The target is a nuclear transport factor 2 family protein from Hyphomicrobiales.

Target sequence: MMDFWKTEERLWREGAPAYEELMTGDCIMVFGPVGILERDRIAESIRAAPRWSSVEMSDQIVREHGGKVVILAYRARAEREGGGAYDACCTSTYIREGDVWRIAHHQQSPV

Starting nanobody, numbered sequentially along the chain: DVQLQASGGGSVQAGGSLRLSCVASQNLSSSGFMGWYRQVPGSQRERVALIFSIIVLSAGSVEGRFTISRDNAKNSIYLQMNNLKPEDSAVYYCRAYYGGWYWGQGTQVTVSS

The two are predicted to dock like this:
Amino acid sequence: MMDFWKTEERLWREGAPAYEELMTGDCIMVFGPVGILERDRIAESIRAAPRWSSVEMSDQIVREHGGKVVILAYRARAEREGGGAYDACCTSTYIREGDVWRIAHHQQSPV
Amino acid sequence: DVQLQASGGGSVQAGGSLRLSCVASQNLSSSGFMGWYRQVPGSQRERVALIFSIIVLSAGSVEGRFTISRDNAKNSIYLQMNNLKPEDSAVYYCRAYYGGWYWGQGTQVTVSS
């Protein structure tokens, strides 16, 4: 089984090349105060964005369906230099495309 | 409580540039959301540009002309506005999330043709 939690951490800490590797062709992401982004807009928005220096994931739930879909739910606490913390409840959906797993959906809801 | 103070507005000729600043009363280096909105009288505030978590976005109407940035050491975000047009005239507000949502006071931008 792919280590989905290591893969999820890459979404927070790595830049656009990781997203191009990880996303399905029709990936969507939802960011509460922003709205819904589709794949090309996601890729574009990541190139300009700073990355988090650390993320701690807790309250982790995994649901697997038919060996083809994995849903993650968790609370994230992310930090940058200078202190303070960003907290969000998150979900991600991974699907199997052939022999590889890719993220089809990610959502962050700030708490 | 967080207080946000926007500044840098003013009057400029079309084609000109302005740089808006928003200073927070607290260190917001780990804030998940910081952004700029604008409002013309009688309308709702519209989103101009934002930084949220892992993404940066700009409204289509300002794409390529406005750039949002942040300076965590100064607890500040900026909006660099280039090639200004009369339709960019508005009151500009900054917004942040830090355990809750906060708005700054507005700063007026007026672009003459």

All structures and changes in binding described here are computed, and none has been measured.

The I51E substitution may render the binder more potent than the starting design. Ile51, in CDR2, has no steady contact with the target, whereas Glu51 lies against target Pro50 and forms a salt bridge with target Arg80. The new charge pair probably accounts for the gain, although binder Ser30 loosens its contact with target Ala85. This mutant becomes the working design.

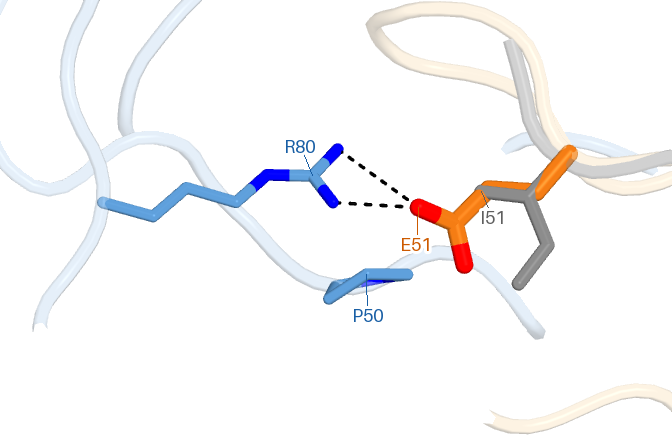
I51E beside target Pro50 and Arg80, with the old side chain gray, the new one orange and target residues blue. Each close-up shows one of several predicted models, with close polar atoms joined by dashes; the text counts only contacts that most of the models share.

Incorporating S30D, G32R, V56A and L57I is predicted to reduce affinity. In CDR1, Asp30 only grazes target Gly84, while Arg32 gains a hydrogen bond to the backbone of target Val111. In CDR2, Ala56 preserves the contacts of valine, but Ile57 loses target Ser45, and binder Ser53 gives up a hydrogen bond to target Trp52. The loss cannot be assigned to one substitution, and none is retained.

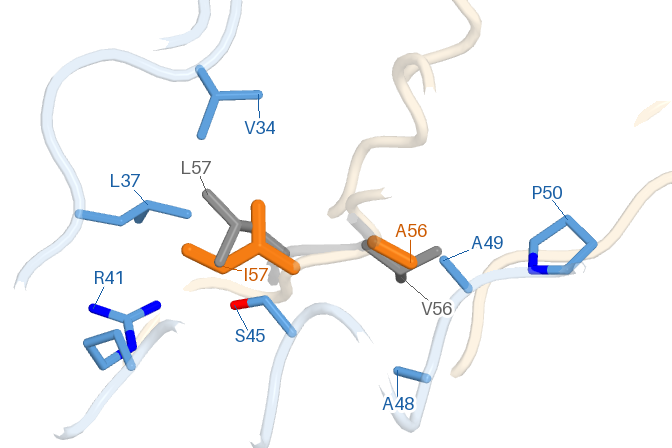
V56A and L57I with target Val34, Leu37, Arg41, Ser45 and Ala48 to Pro50.

Introduce E51M and the result is a decline in modelled binding. Methionine, like the original isoleucine, finds no steady partner, so both the Arg80 salt bridge and the Pro50 contact on the target disappear. A salt bridge between binder Glu63 and target Arg41 does not make up the difference. Glutamate, which stays, appears to serve better here than a hydrophobic side chain.

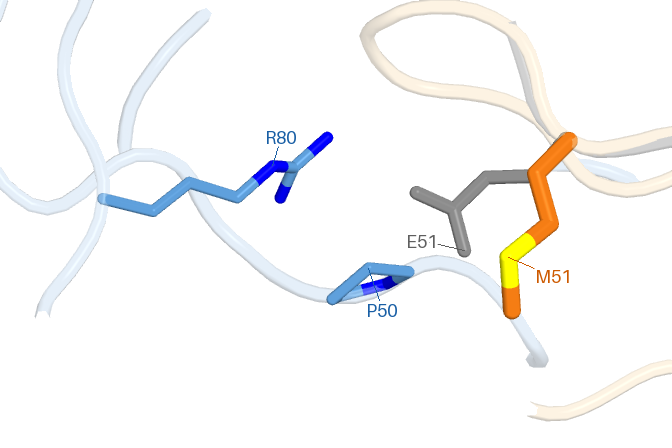
E51M with target Pro50 and Arg80.

Predicted affinity for the mutant carrying F33H, L50F, S53E and I54D goes down sharply, and the binder can no longer be placed reliably. In the working design, Ile54 sits among target Trp12, Tyr19, Phe31, Ile46 and Arg51, and Ser53 hydrogen-bonds to target Trp52 and Gln108. Burying an aspartate in such largely nonpolar surroundings is plausibly costly, though the other substitutions may contribute. All are discarded.

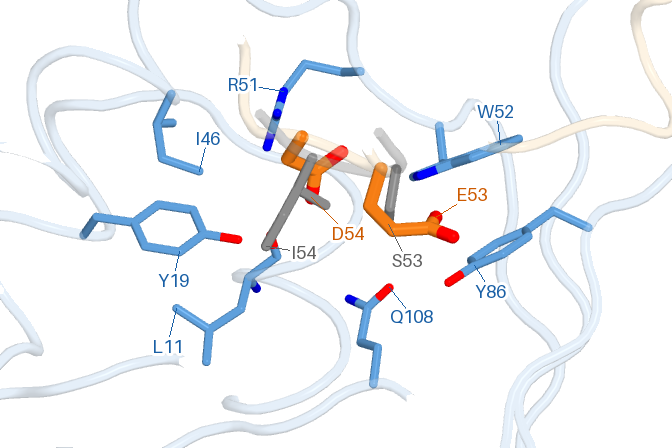
I54D and S53E laid onto the earlier pose, near target Tyr19, Ile46, Arg51, Trp52 and Gln108.

The L50V mutant keeps roughly the predicted affinity of the working design. The shorter CDR2 side chain only brushes target Val34, against which leucine rests, but binder Leu57 now reaches that residue and may compensate. Leu50 is retained.

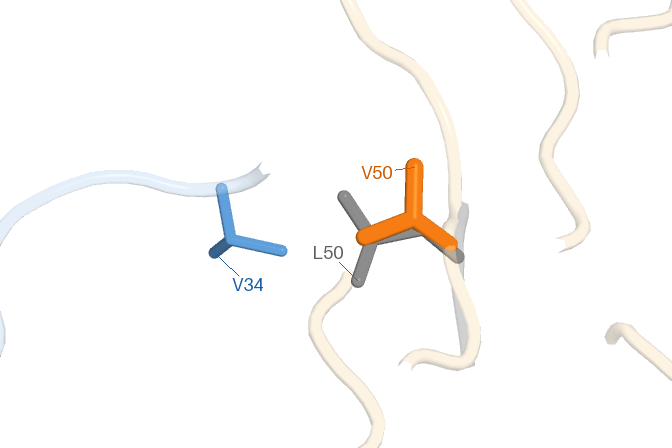
L50V with target Val34.

Together, F52I and V56I may render the binder less potent than the working design. Phe52 spans target Phe31, Pro33, Val34, Tyr86 and Pro110, of which isoleucine reaches only Phe31 and Pro33. Ile56 adds target Pro50, but neighboring CDR2 residues lose contact with target Leu37, Ser45 and Ile46. Removal of the broad aromatic ring is a likely cause, though it is not isolated here. Neither substitution is kept.

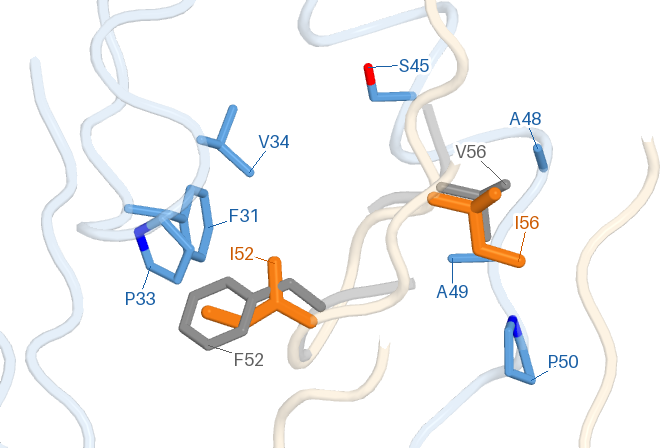
F52I and V56I with target Phe31, Pro33, Val34, Ser45 and Ala48 to Pro50.

Incorporating S29G and I55V is expected to reduce affinity. Glycine lacks the hydroxyl through which binder Ser29 bonds to the backbone of target Gly83, and it no longer lies against Gly84. Val55 keeps target Phe31, Leu37 and Ser45 but falls short of Val34. Both substitutions trim existing contacts, and the working design is unchanged.

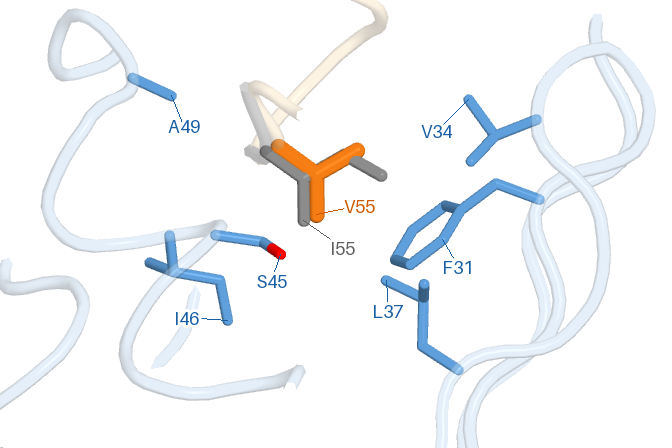
I55V with target Phe31, Val34, Leu37, Ser45, Ile46 and Ala49.

Introduce S29G, S30G, G32P and I55V together and predicted binding improves. The Gly29 backbone now hydrogen-bonds to target Arg80, Gly30 pairs backbone to backbone with target Gly83, and Pro32 rests on target Tyr86. Val55 behaves as before, and binder Phe52 loses Tyr86.

This mutant differs from the previous one only by S30G and G32P, so that pair reverses the outcome. The glycines may let CDR1 bend close to the target loop while proline steadies the adjoining stretch. All four substitutions enter the working design.

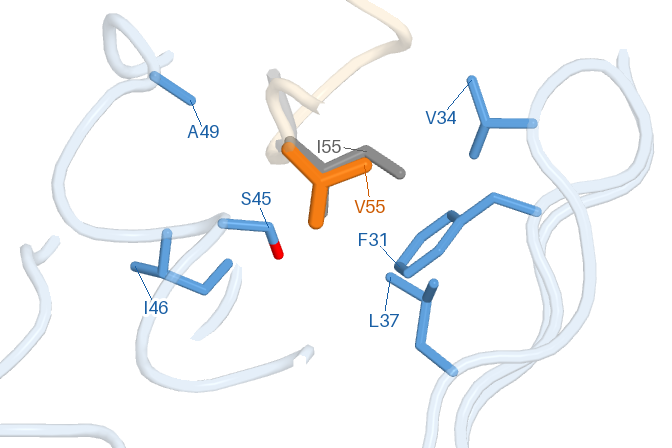
I55V with target Phe31, Val34, Leu37, Ser45, Ile46 and Ala49.

Predicted affinity for the F52R mutant falls steeply, and no dependable binding arrangement emerges. The phenylalanine it removes covers target Phe31, Pro33, Val34 and Pro110, a nonpolar patch that presumably offers little to a charged guanidinium group. As a single substitution, this shows directly how sensitive the position is. Phe52 stays.

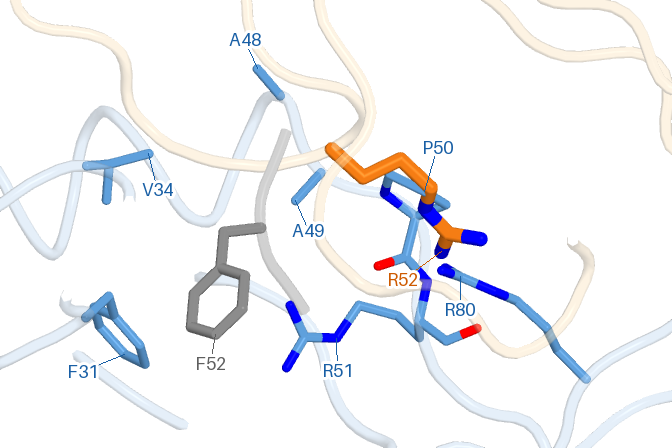
F52R laid onto the earlier pose, with target Phe31, Val34, Ala48 to Arg51 and Arg80.

The G30V mutant loses predicted affinity. Valine touches target Gly84 but forfeits the backbone hydrogen bond with target Gly83. A branched side chain probably prevents the close approach or backbone shape that glycine allows, and Gly30 is kept.

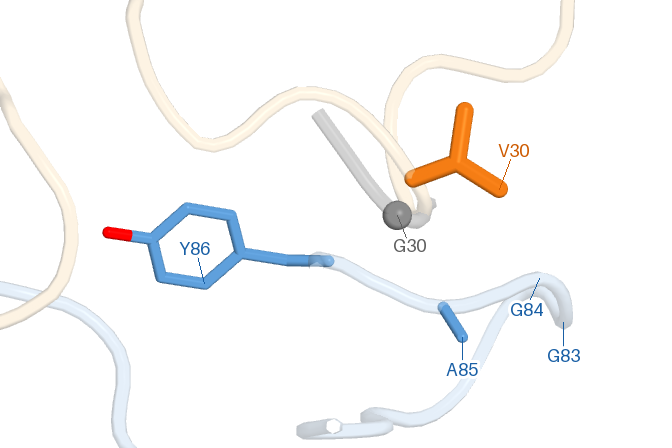
G30V with target Gly83, Gly84, Ala85 and Tyr86.

Combining G29Q, F33M, F52D and V56T may render the binder far less potent than the working design. Its position on the target becomes uncertain, so the new contacts cannot be interpreted. Aspartate at binder position 52 again brings a charge to a nonpolar patch, consistent with the F52R result, but the accompanying changes prevent a firm attribution. The mutant is set aside.

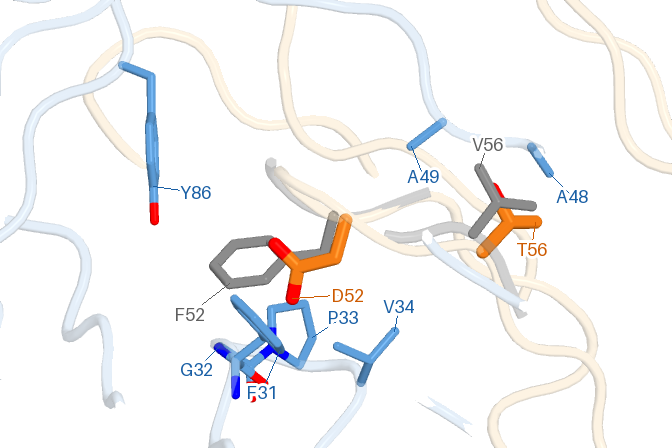
F52D and V56T with target Phe31 to Val34, Ala48, Ala49 and Tyr86.

Incorporating P32L and L57F is predicted to reduce affinity greatly. Leu32 keeps target Tyr86 and adds Pro110, while Phe57 retains target Val34 but loses Leu37 and Ser45. Binder Asn27 also loses its hydrogen bond to target Gly82, and Ile54 trades target Tyr19 for Trp12. These modest shifts do not readily explain so large a drop. Neither substitution is adopted.

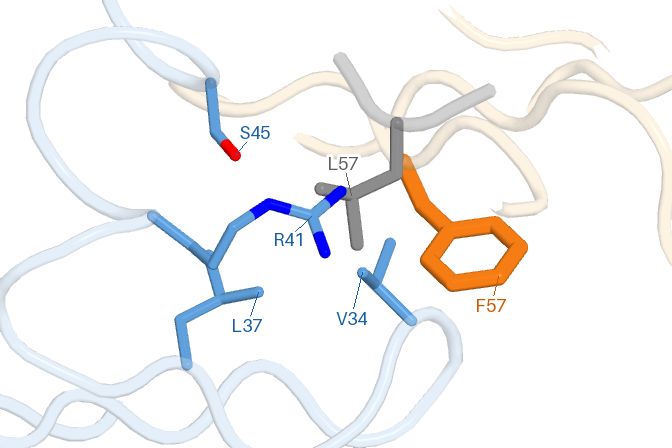
L57F with target Val34, Leu37, Arg41 and Ser45.

Introduce N27H and L57I and the modelled result is an improvement in binding. In CDR1, His27 leans on target Gly82 in place of the hydrogen bond made by asparagine. Ile57 holds target Val34 and Leu37 while releasing Ser45, and Tyr97 in CDR3 makes contact with target Pro110. Better nonpolar fit may be responsible, but the contacts do not single out either substitution, and L57I also appeared in an earlier, unfavorable combination. Both join the working design.

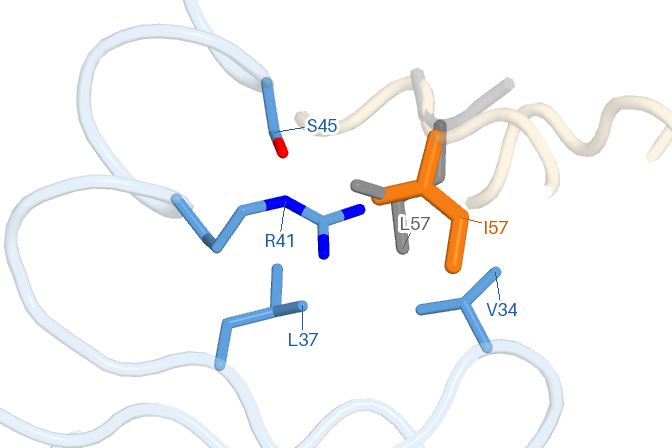
L57I with target Val34, Leu37, Arg41 and Ser45.

Predicted affinity for the V56A mutant stays about the same. Alanine keeps the backbone hydrogen bond with target Ser45 and still meets Ala48 and Ala49, suggesting that a small side chain suffices. The salt bridge from binder Glu51 to target Arg80 drops out without evident cost, so that bridge may not be the whole benefit of glutamate. Val56 remains.

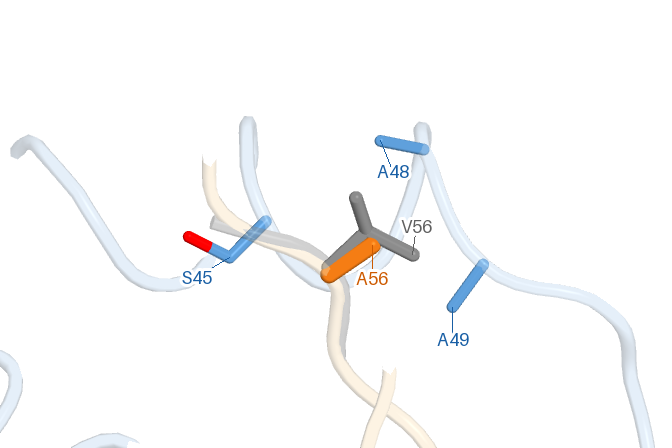
V56A with target Ser45, Ala48 and Ala49.

The mutant combining G30A, S31D, F33Y and L50Y loses a great deal of predicted affinity. Ala30 exchanges the backbone bond to target Gly83 for contact with Gly84 and Ala85, and Asp31 loses the backbone bond that serine makes to target Arg80. Tyr33 and Tyr50 keep their respective target partners, Pro33 and Val34. Disrupted CDR1 hydrogen bonding fits the G30V result, although it may not explain the whole loss. The set is dropped.

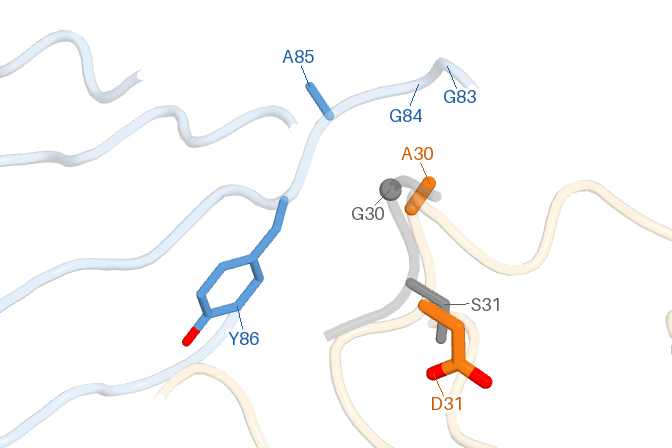
G30A and S31D with target Gly83, Gly84, Ala85 and Tyr86.

Together, G30W, S53Y, V55D and I57F may render the binder less potent than the working design. The binder shifts on the target, with Trp30 against target Pro50, Trp52 and Arg80, and Phe57 extending to target Arg41. Tyr53 lacks the hydrogen bonds of serine to target Trp52 and Gln108. Asp55 forms a salt bridge with target Arg41, but leaves Phe31, Leu37 and Ile46 and approaches the like-charged Glu44. The new contacts apparently fail to replace the old, and none of the substitutions is kept.

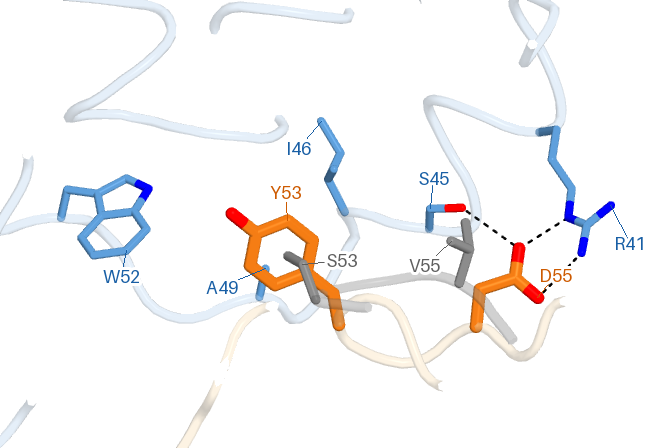
S53Y and V55D with target Arg41, Ser45, Ile46, Ala49 and Trp52, the old binder laid onto the new pose.

Incorporating F33Y, S53E, I54Q and V55W is expected to reduce affinity. The binder again moves, spreading Tyr33 over target Pro33, Val34, Tyr86 and Pro110. Glu53 gains a salt bridge to target Arg80 but loses Trp52 and Gln108. Gln54 abandons target Tyr19, Phe31 and Arg51 for Ala48, and Trp55 meets only target Leu37 and Arg41. Larger or more polar side chains seem to unseat this part of CDR2, and the working design stands.

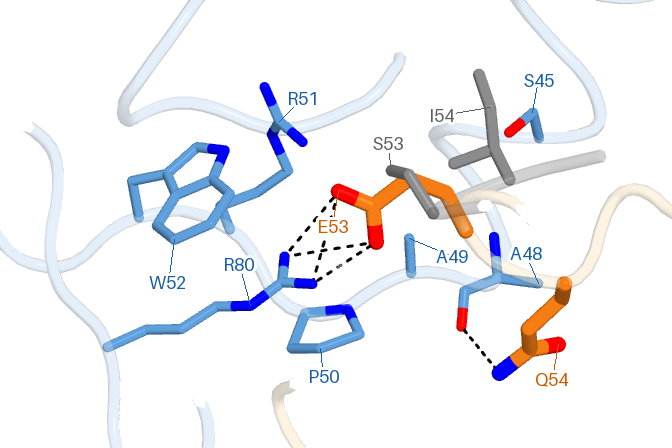
I54Q and S53E with target Ser45, Ala48 to Trp52 and Arg80, the old binder laid onto the new pose.

Introduce I54V and there is essentially no shift in predicted binding. Valine retains target Phe31 and the backbone hydrogen bond to target Arg51, and exchanges Tyr19 for Ile46. The site appears to tolerate a slightly smaller side chain that is still branched and nonpolar. Ile54 is retained.

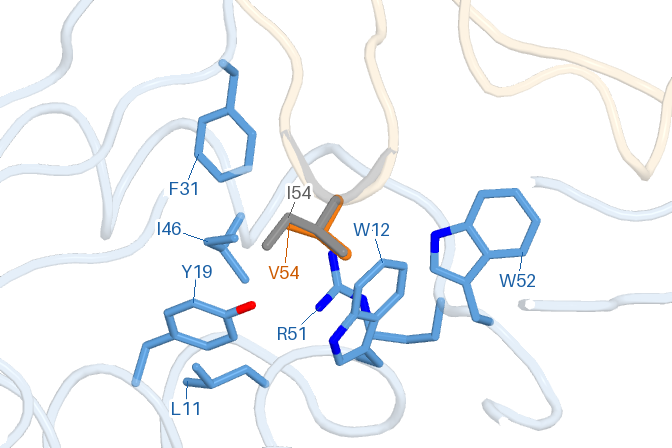
I54V with target Leu11, Trp12, Tyr19, Phe31, Ile46, Arg51 and Trp52.

Predicted affinity for the mutant with S31E and P32Y is about unchanged. Glu31 loses the backbone bond to target Arg80 and only skims Trp52, while Tyr32 covers target Pro110 as well as Tyr86. Binder Tyr97 leaves Pro110, and Ile54 trades target Tyr19 and Arg51 for Trp12. Gains and losses may cancel, and the pair is not adopted.

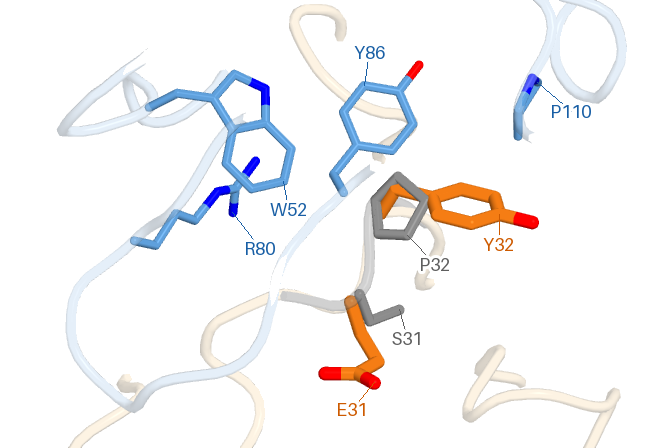
P32Y and S31E with target Trp52, Arg80, Tyr86 and Pro110.

The best design overall is the N27H and L57I mutant, which also carries S29G, S30G, G32P, I51E and I55V. It is predicted to bind far better than the starting nanobody, with moderate confidence in the modelled interface.

Final sequence: DVQLQASGGGSVQAGGSLRLSCVASQHLGGSPFMGWYRQVPGSQRERVALEFSIVVISAGSVEGRFTISRDNAKNSIYLQMNNLKPEDSAVYYCRAYYGGWYWGQGTQVTVSS

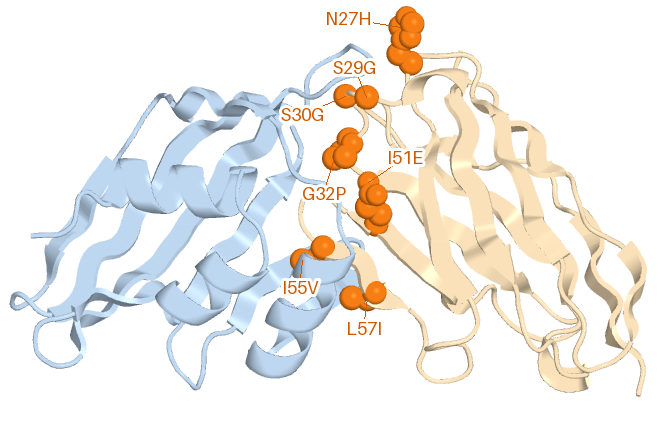
The final complex, with the target pale blue, the binder pale orange and side chains that differ from the start as orange spheres.

The predictions favor an interface carried by CDR2, with a nonpolar core. This means phenylalanine at binder position 52 over target Phe31, Pro33 and Pro110, isoleucine or valine at 54, and compact aliphatic residues at 55 and 57 along target Phe31, Val34, Leu37 and Ile46. Position 56 bonds through its backbone and accepts valine or alanine, while 50 accepts leucine or valine. The favored polar residues are Glu51, facing target Arg80, and Ser53, bonding to target Trp52 and Gln108.

In CDR1, the predictions favor Gly30, which lets the backbone meet target Gly83, together with Gly29 and Pro32. His27 is supported only in combination with Ile57, and Tyr32 is tolerated alongside Glu31. The clearest changes to avoid are arginine at 52, valine at 30 and a hydrophobic residue in place of Glu51. Charged or bulky replacements at 53 to 55, and phenylalanine at 57, also look unfavorable, although that evidence comes only from combined substitutions.